The binder covered a surface built around an exposed β-strand of the target, a polymerase nucleotidyl transferase domain-containing protein from Pseudomonadota. Mostly nonpolar side chains lined this strand, with basic residues on a neighbouring helix and acidic residues at the margins.

Target sequence: MKAGAIAAHLLTFCGSFANFDAYMFGSTLNGVGKDIDILVIGPGGEALSNLKAEMRSAGEQLPLHILCMLPSEADESEFLLKERCVSLVDLAKSAVSRA

Starting minibinder, 85 residues: MSEEEKKELKEKLEIYLNKFKILAKKKEIDKKVLFSLAFSLRKFRKKHPSARDYNGYYMDVLFAISDRDPEEIVEAIEEFLKELN

Predicted complex (target, then binder):
């Protein structure tokens, strides 16, 4: 499964992503790696608990590695730039456009 | 995983287990140690793809990290170590 297809799948099955900014990073973006690295930026609490339950279910079929940050943590670390993260929404759009 | 790969992961997890037991007793949060664990697990799985067989245990640790709760992290690491033995 390619990065765009994975992103579309996750967005479909994990409805709670609507409350978060979600990104993919790492080697799967280049079609090389087998691990799926996901960064989730947003609030903690119940919203995050709901997302985690959805991602656990998705993780039964996919080797997900999930990192959760508050917006302030992501900004301070500059993680999006340093890891060349690409949003799941943008990835999913690319898959649909090229179908 | 090979026995050598399991040994490497167990040693790494034991180091973090000890750190988080101390933090849990103090009721302290240390984000540097939290993220260090997350990145160490990521690096290990990149180096040893067979670690993907333990995805559920990986997710349990990562989700415990997301809660910023040292006691939850200790429990998750202990369950992972039991599976590796």
């Amino acid at each position: 499964m390619k990065a765009g297809a994975i992103a579309a799948h996750l967005l479909t099955f994990c409805g709670s992503f609507a409350n978060f900014d979600a990104y993919m990073f790492g080697s799967t973006l280049n079609g090389v790696g087998k691990d799926i690295d996901i960064l989730v930026i947003g609030p903690g609490g119940e919203a995050l608990s709901n997302l985690k339950a959805e991602m656990r279910s998705a993780g039964e079929q996919l080797p997900l590695h999930i990192l959760c940050m508050l917006p302030s943590e992501a900004d301070e670390s500059e993680f999006l730039l340093k890891e060349r993260c690409v949003s799941l929404v943008d990835l999913a759009k690319s898959a649909v456009s090229r179908a | 995983m090979s026995e050598e790969e399991k040994k490497e992961l167990k040693e790494k997890l034991e180091i973090y287990l000890n750190k988080f037991k101390i933090l849990a007793k103090k009721k302290e949060i240390d984000k540097k140690v939290l993220f260090s664990l997350a990145f160490s697990l990521r690096k290990f799985r990149k180096k040893h793809p067979s670690a993907r067989d333990y995805n559920g245990y990986y997710m349990d640790v990562l989700f415990a990290i997301s809660d910023r709760d040292p006691e939850e992290i200790v429990e998750a690491i202990e369950e992972f170590l039991k599976e590796l033995n």

All structures and effects on binding described here came from computational prediction, not from laboratory measurement.

The binder's second helix lay against target His65 and Leu67 and reached the acidic Asp35, Asp37 and Glu73. Its third helix covered target Lys52, Met55, Arg56, Ile66 and Cys68. Each round applied substitutions to the running best, initially the starting design, and these were carried forward only if predicted binding improved.

## Round 1

Arg45Asp+Ser66Val altered both contact helices. Binder Arg45 had formed a salt bridge with target Asp35 and a hydrogen bond to the Leu64 backbone, while Ser66 had hydrogen-bonded to target Lys52 and touched Cys68. The complex was predicted to be far looser than with the running best. No reliable binding geometry emerged, but an aspartate facing target Asp35 would plausibly turn attraction into repulsion.

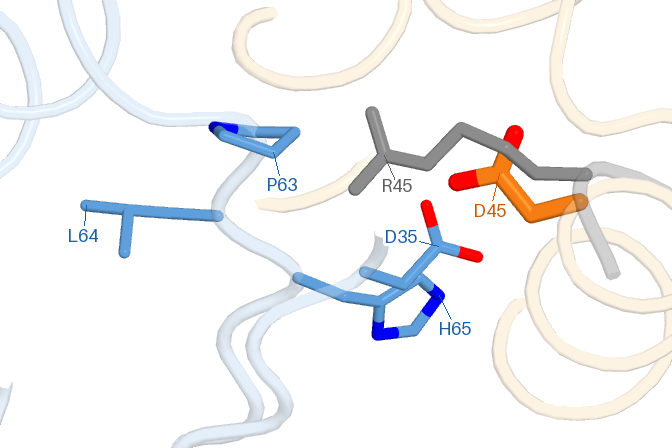
Arg45Asp near target Asp35 and Leu64, with the old side chain in gray, the new one in orange and target residues in blue. Dashes in these pictures mark polar contacts in a single prediction; the text follows the consensus of the predictions, so the two can differ.

## Round 2

In Phe35Met+Gly56Phe+Met59Ile, the second-helix phenylalanine had rested on target Leu67 and Met69. On the third helix, the glycine had grazed target Arg56, and the methionine had contacted Met55 and Arg56. Predicted binding deteriorated sharply. The binder could not be placed with confidence; crowding by a ring at the former glycine was one possible cause.

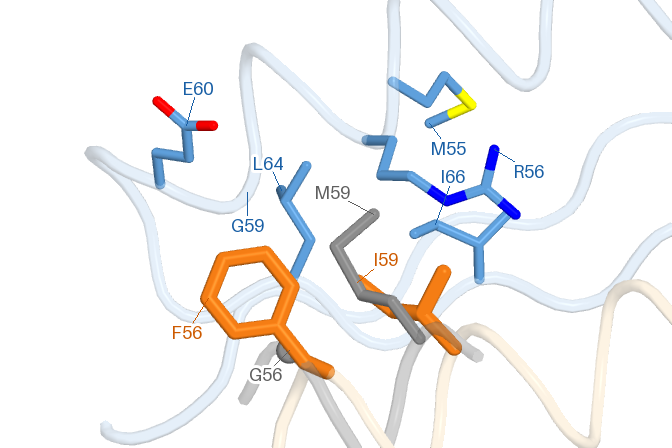
Met59Ile and Gly56Phe beside target Met55, Arg56 and Ile66.

## Round 3

Arg45Lys+Leu62Met+Arg68Met replaced a partner of target Asp35, a third-helix leucine lying against target His65, and a loop arginine that bonded to target Glu73 and the Cys68 backbone. The prediction classed this mutant as strongly affinity-reducing. Its contacts were uncertain, although lysine offers fewer hydrogen-bond donors than arginine and methionine cannot form a salt bridge.

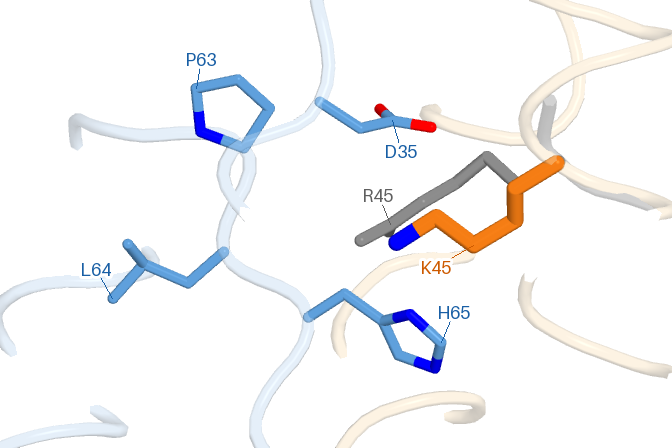
Arg45Lys near target Asp35, Pro63 and Leu64.

## Round 4

Arg45Tyr+Phe63Asp+Asp67Glu changed the arginine facing target Asp35 and two third-helix residues. Binder Phe63 had lain across target Lys52, Arg56 and Ile66, and Asp67 had paired with that lysine. The substitutions were predicted to disfavor complex formation heavily. No dependable arrangement was found, perhaps partly because burying a carboxylate in place of a ring is costly.

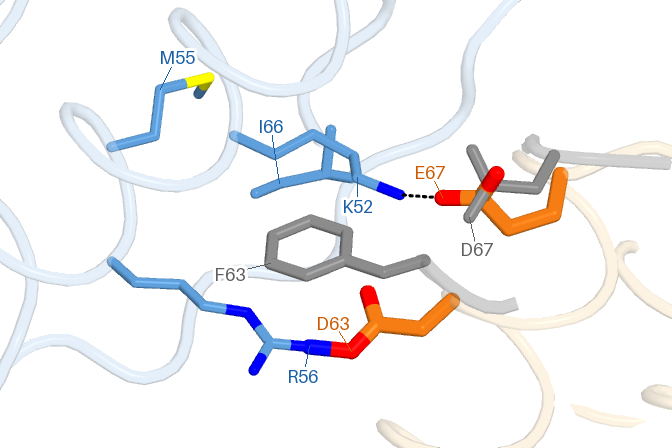
Phe63Asp and Asp67Glu with target Lys52, Arg56 and Ile66.

## Round 5

Arg42Ser+Ser66Trp replaced a second-helix arginine that had paired with target Asp37 and touched Phe25 and His65, along with the serine bonded to target Lys52. Versus the running best, the variant was predicted to be the weaker binder.

Binder Ser42 retained only target His65, whereas Trp66 spread across target Val40, Leu48, Leu51, Lys52, Ile66 and Cys68. Elsewhere, binder Arg52 lost its salt bridge to target Asp35. The added nonpolar contact apparently did not repay the lost charge pairs, or the indole was itself too bulky.

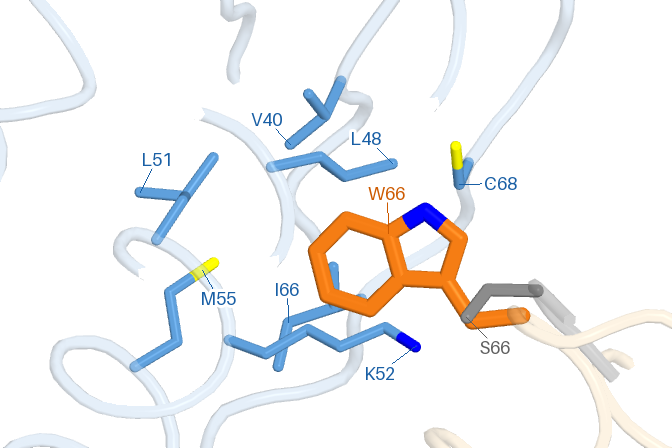
Ser66Trp among target Val40, Leu48, Leu51, Lys52 and Cys68.

## Round 6

Leu62Trp+Asp67Gln enlarged the leucine against target His65 and neutralized the aspartate paired with target Lys52. The modelled complex was much looser than that of the running best. With no trustworthy structure, crowding at the strand and loss of the salt bridge both remained possible explanations.

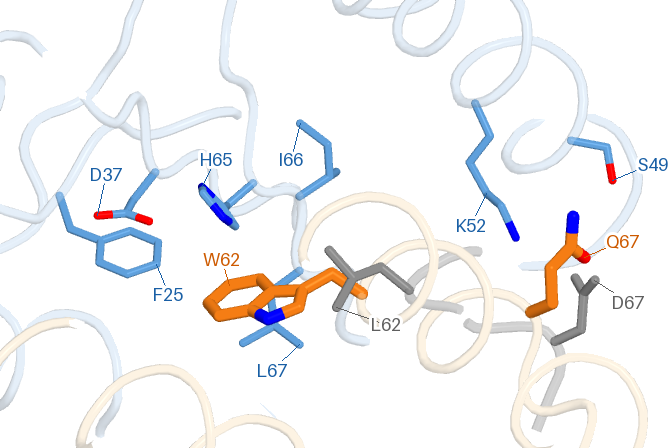
Leu62Trp and Asp67Gln near target Lys52, His65 and Leu67.

## Round 7

Asn55Leu+Phe63Tyr exchanged a third-helix asparagine, hydrogen-bonded to the target backbone at Gly59 and Leu62, and the ring covering target Lys52, Arg56 and Ile66. Computed binding deteriorated greatly, and the binder's position was unresolved. Leucine could not supply the amide's hydrogen bonds, and the tyrosine hydroxyl may have lacked a partner.

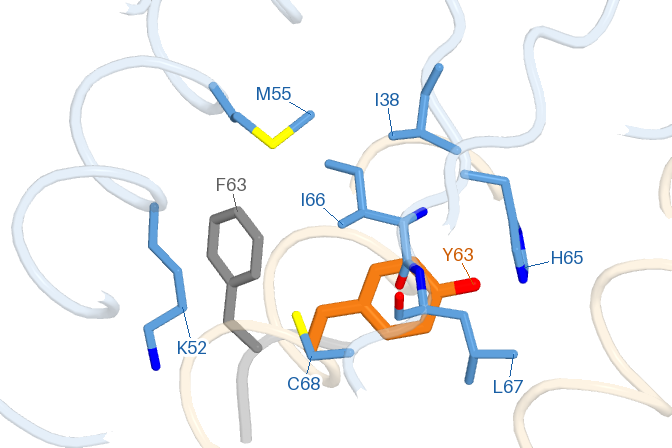
Phe63Tyr, overlaid on the earlier design's pose, with target Lys52, Met55 and Ile66.

## Round 8

Phe39Tyr+Arg42Glu+Arg45Ile ran along the second helix, where the phenylalanine had contacted target Leu67 and Phe79 and the arginines had paired with target Asp37 and Asp35. The mutant was computed to be severely affinity-reducing. It gave no credible complex, plausibly because reversing one positive charge and removing another spoiled the match to the acidic patch.

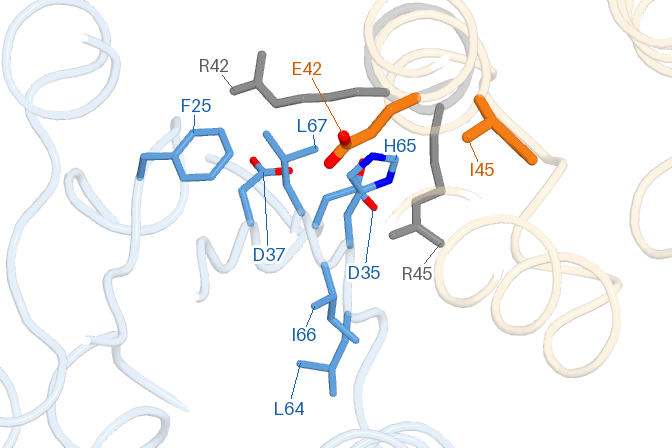
Arg42Glu and Arg45Ile, superimposed on the earlier design's pose, near target Phe25, Asp35 and Asp37.

## Round 9

Phe35Glu+Phe39Glu+Met59Phe replaced the rings covering target Leu67, Met69 and Phe79, and the methionine beside target Met55 and Arg56. In the prediction, this strongly disfavored complex formation. New contacts could not be assigned, but two carboxylates would be expected to suit a nonpolar patch near target Glu73 poorly.

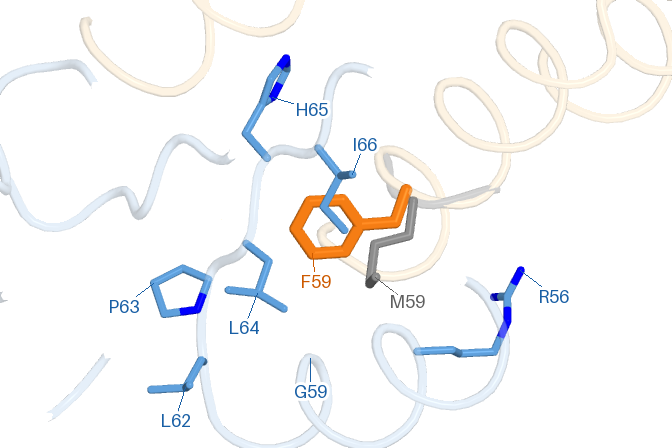
Met59Phe, laid onto the earlier design's pose, with target Arg56, Leu64 and Ile66.

## Round 10

Met59Glu+Leu62Ile+Ser66Gly altered third-helix residues that had touched, respectively, target Met55 and Arg56, His65, and Lys52 and Cys68. Against the running best, the variant was predicted to bind far more weakly. Its docking was uncertain. Charge at a packing position, a β-branched side chain and a helix-weakening glycine could each have contributed.

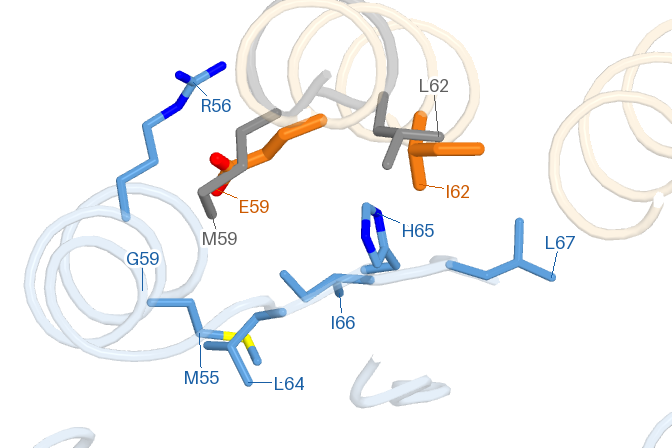
Met59Glu and Leu62Ile beside target Met55, Arg56 and His65.

## Round 11

Phe39Asn+Arg68Asp replaced the ring on target Leu67 and Phe79 and the arginine linked to target Glu73 and the Cys68 backbone. The resulting complex was expected to be much looser than with the running best. Binder Asn39 made no persistent contact, and Asp68 sat close to the like-charged target Glu73, suggesting that repulsion compounded a loss of hydrophobic packing.

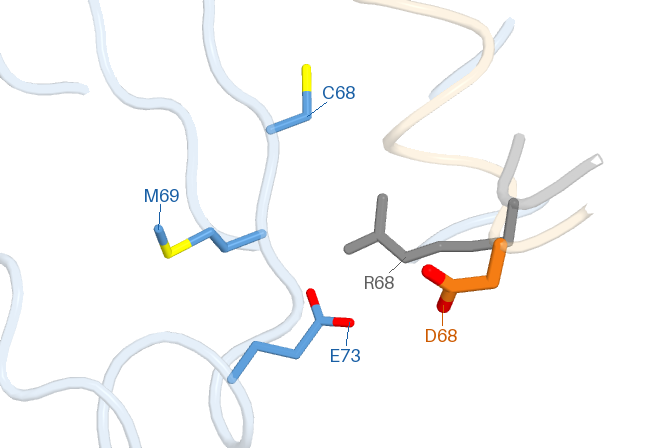
Arg68Asp with target Cys68, Met69 and Glu73.

## Round 12

Arg45Gln+Phe63Ile+Asp67Tyr changed salt-bridge partners of target Asp35 and Lys52, together with the ring over target Lys52, Arg56 and Ile66. Modelled binding deteriorated steeply. No clear binding mode remained, so the likely cost of removing both charges could not be separated from that of reshaping binder position 63.

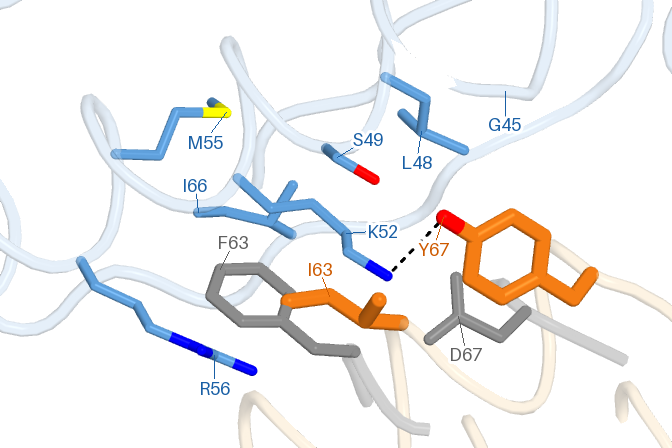
Phe63Ile and Asp67Tyr near target Leu48, Lys52, Arg56 and Ile66.

## Round 13

In Glu8Leu+Lys31Val+Ala38Asn, the first-helix glutamate had made no lasting target contact. On the second helix, the lysine had paired with target Glu73, and the alanine's backbone had hydrogen-bonded to target His65. The prediction classed the mutant as affinity-enhancing, and it became the running best.

Binder Asn38 kept the backbone bond, added hydrogen bonds to target His65 and the Ile66 backbone, and nestled against His65 and Leu67. Binder Val31 only brushed target Glu73, which binder Phe35 now contacted. An amide is well suited to the polar groups of an exposed strand, making Asn38 a plausible contributor, but no variant isolated it.

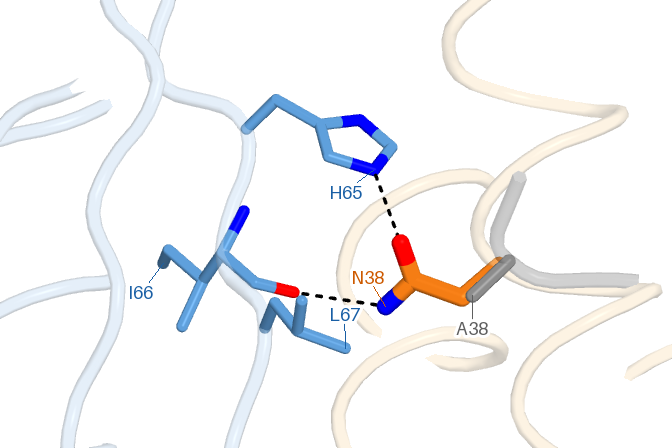
Ala38Asn against target His65, Ile66 and Leu67.

## Round 14

Phe63Trp+Ser66Ala was applied to the new running best. There, the phenylalanine had contacted target Lys52, Met55, Arg56 and Ile66, and both its backbone and the serine had hydrogen-bonded to that lysine. The pair was predicted to favor complex formation and was carried forward.

Binder Trp63 covered the same residues and Ala66 stayed against target Cys68, but both hydrogen bonds disappeared. Target Lys52 gained a salt bridge with Glu72 on the binder's fourth helix, and binder Tyr58 settled against target His65, while binder Met59 left target Arg56. The broader ring or the new charge pair may have outweighed these losses.

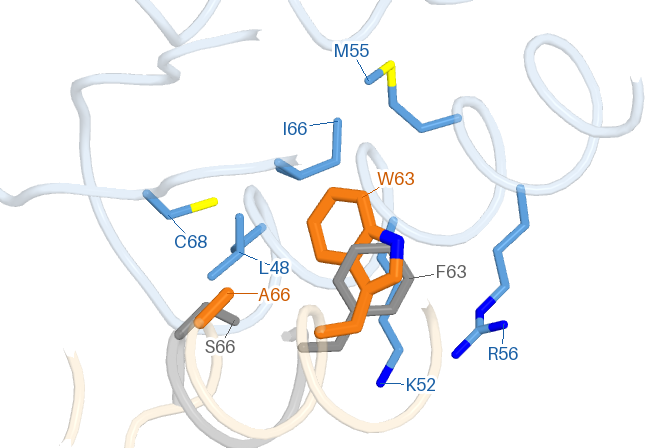
Phe63Trp and Ser66Ala with target Lys52, Met55, Arg56, Ile66 and Cys68.

## Round 15

Phe35Tyr+Arg42His+Trp63Gln altered the ring on target Leu67, Met69 and Glu73, the arginine paired with target Asp37, and the indole spanning target Lys52, Met55, Arg56 and Ile66. Versus the running best, the variant was computed to be much the weaker binder. It could not be positioned reliably, perhaps because a charge pair and an aromatic surface were surrendered together.

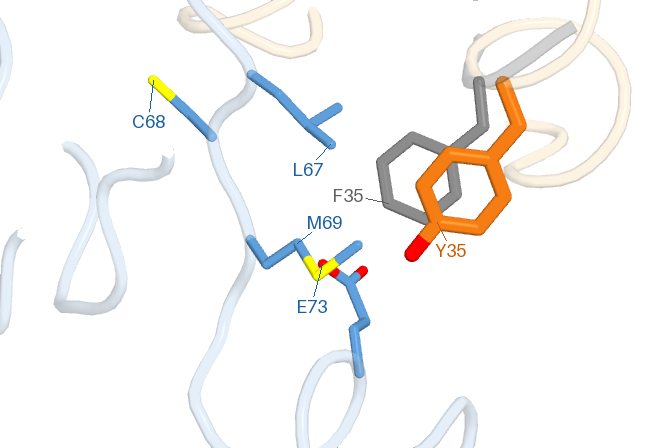
Phe35Tyr, overlaid on the earlier design's pose, with target Leu67, Met69 and Glu73.

## Round 16

Phe39Met+Trp63Phe replaced the ring touching target Leu67 and Phe79 and reverted the indole lying over target Lys52, Met55, Arg56 and Ile66. The complex was predicted to be about as tight as with the running best, which was retained.

Binder Met39 kept target Phe79 alone, and Phe63 kept all its neighbours except target Met55. Binder Met59 gained target Arg56 and Ile66, while the salt bridge from binder Glu72 was among the contacts lost. Both positions seemed to accept another large hydrophobic residue, although opposing effects could have cancelled.

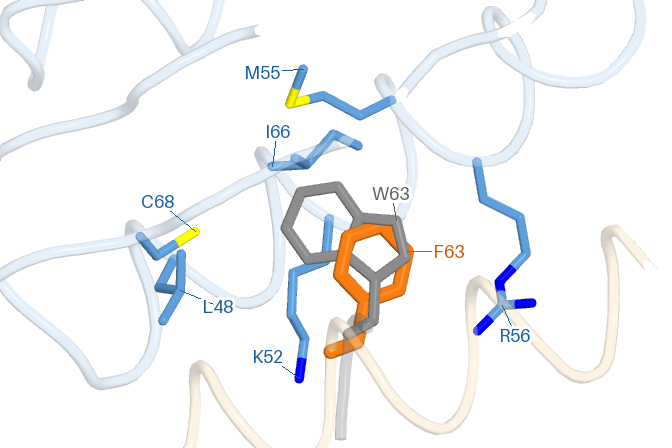
Trp63Phe among target Lys52, Met55, Arg56 and Ile66.

## Round 17

In Arg42Lys+Leu62Val+Glu72Ile, the arginine had engaged target Phe25, Asp37 and His65, the leucine had touched target His65, and the glutamate had paired with target Lys52. Predicted binding deteriorated.

Binder Lys42 still touched target Asp37 and His65 but lost the salt bridge and the Phe25 contact. Val62 shifted to target Ile66, and Ile72 had no stable partner. Positive charge alone apparently did not reproduce arginine's reach and flat guanidinium group, though any of the three substitutions could have been responsible.

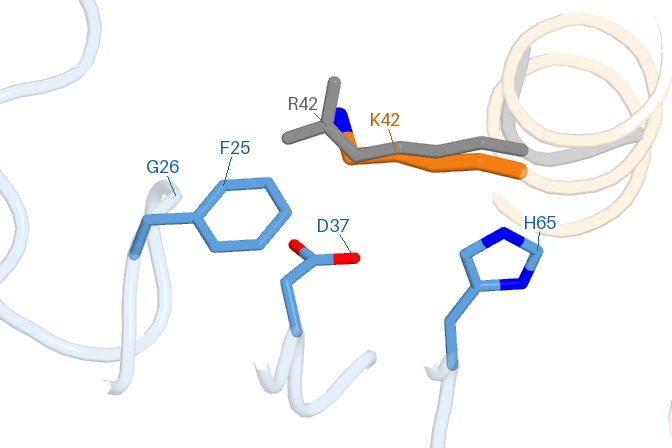
Arg42Lys near target Phe25, Asp37 and His65.

## Round 18

Leu41Gly+Leu62Val shortened two binder leucines, the first grazing target His65 from the second helix and the other resting against it. The mutant was classed as strongly affinity-reducing in the prediction.

Gly41 made no consistent contact, and Val62 again moved to target Ile66. Binder Asn38 and Arg42 lost packing against target His65 and Phe25, respectively, and binder Arg45 lost its salt bridge to target Asp35. Because the valine had also appeared in the milder round 17, the glycine may have added to the damage by loosening its helix.

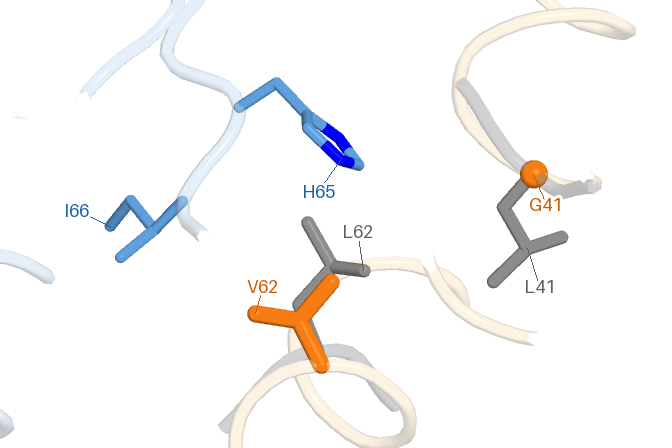
Leu62Val and Leu41Gly beside target His65 and Ile66.

## Round 19

Leu41Ile+Ala66Tyr changed the leucine at the fringe of target His65 and the alanine on target Cys68. The pair was predicted to disfavor complex formation markedly.

Ile41 remained peripheral, while Tyr66 reached target Leu48, Lys52, Ile66 and Cys68. Binder Arg45 lost a hydrogen bond to the backbone of target Pro63. These contacts did not readily explain so large a decline; strain from the ring or from β-branching within a helix remained conjecture.

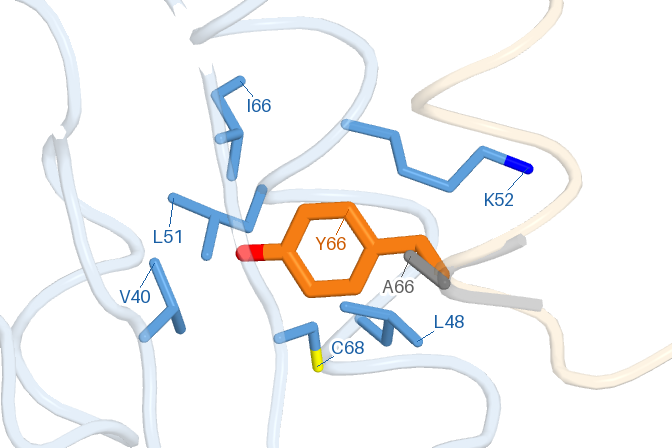
Ala66Tyr among target Leu48, Lys52, Ile66 and Cys68.

## The resulting design and the target's preferences

The overall best design came from round 14 and carried Glu8Leu+Lys31Val+Ala38Asn+Phe63Trp+Ser66Ala. It was predicted to bind far better than the starting design, with a confidently modelled interface.

Final sequence: MSEEEKKLLKEKLEIYLNKFKILAKKKEIDVKVLFSLNFSLRKFRKKHPSARDYNGYYMDVLWAIADRDPEEIVEAIEEFLKELN

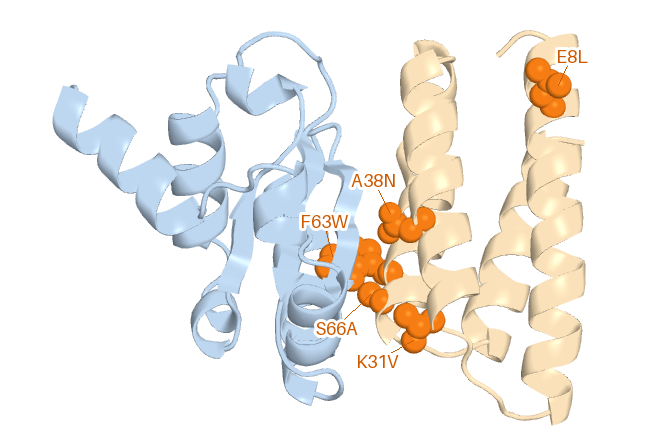
The final complex, with the target in pale blue, the binder in pale orange and side chains differing from the start as orange spheres.

Because substitutions were always combined, preferences at single positions remained inferences. At the centre, the predictions favored a binder with an amide, Asn38, hydrogen-bonding to the target strand at His65 and Ile66, and with Tyr58 and Leu62 lying against that histidine. Around this they favored large hydrophobic side chains: binder Phe35 on target Leu67 and Met69, phenylalanine or methionine at position 39 toward target Phe79, and tryptophan or phenylalanine at position 63 over target Lys52, Arg56 and Ile66. A small alanine suited position 66, beside target Cys68.

At the rim, the predictions favored complementary charges, with binder Arg42 facing target Asp37, Arg45 and Arg52 facing target Asp35, and Arg68 facing target Glu73. Binder Asp60 met target Arg56, while Asp67 and Glu72 met target Lys52. The predictions disfavored designs that replaced the arginines at 42, 45 or 68, put carboxylates at hydrophobic positions, introduced glycine into a contact helix, or placed a bulky ring at position 66, even where it touched more of the target.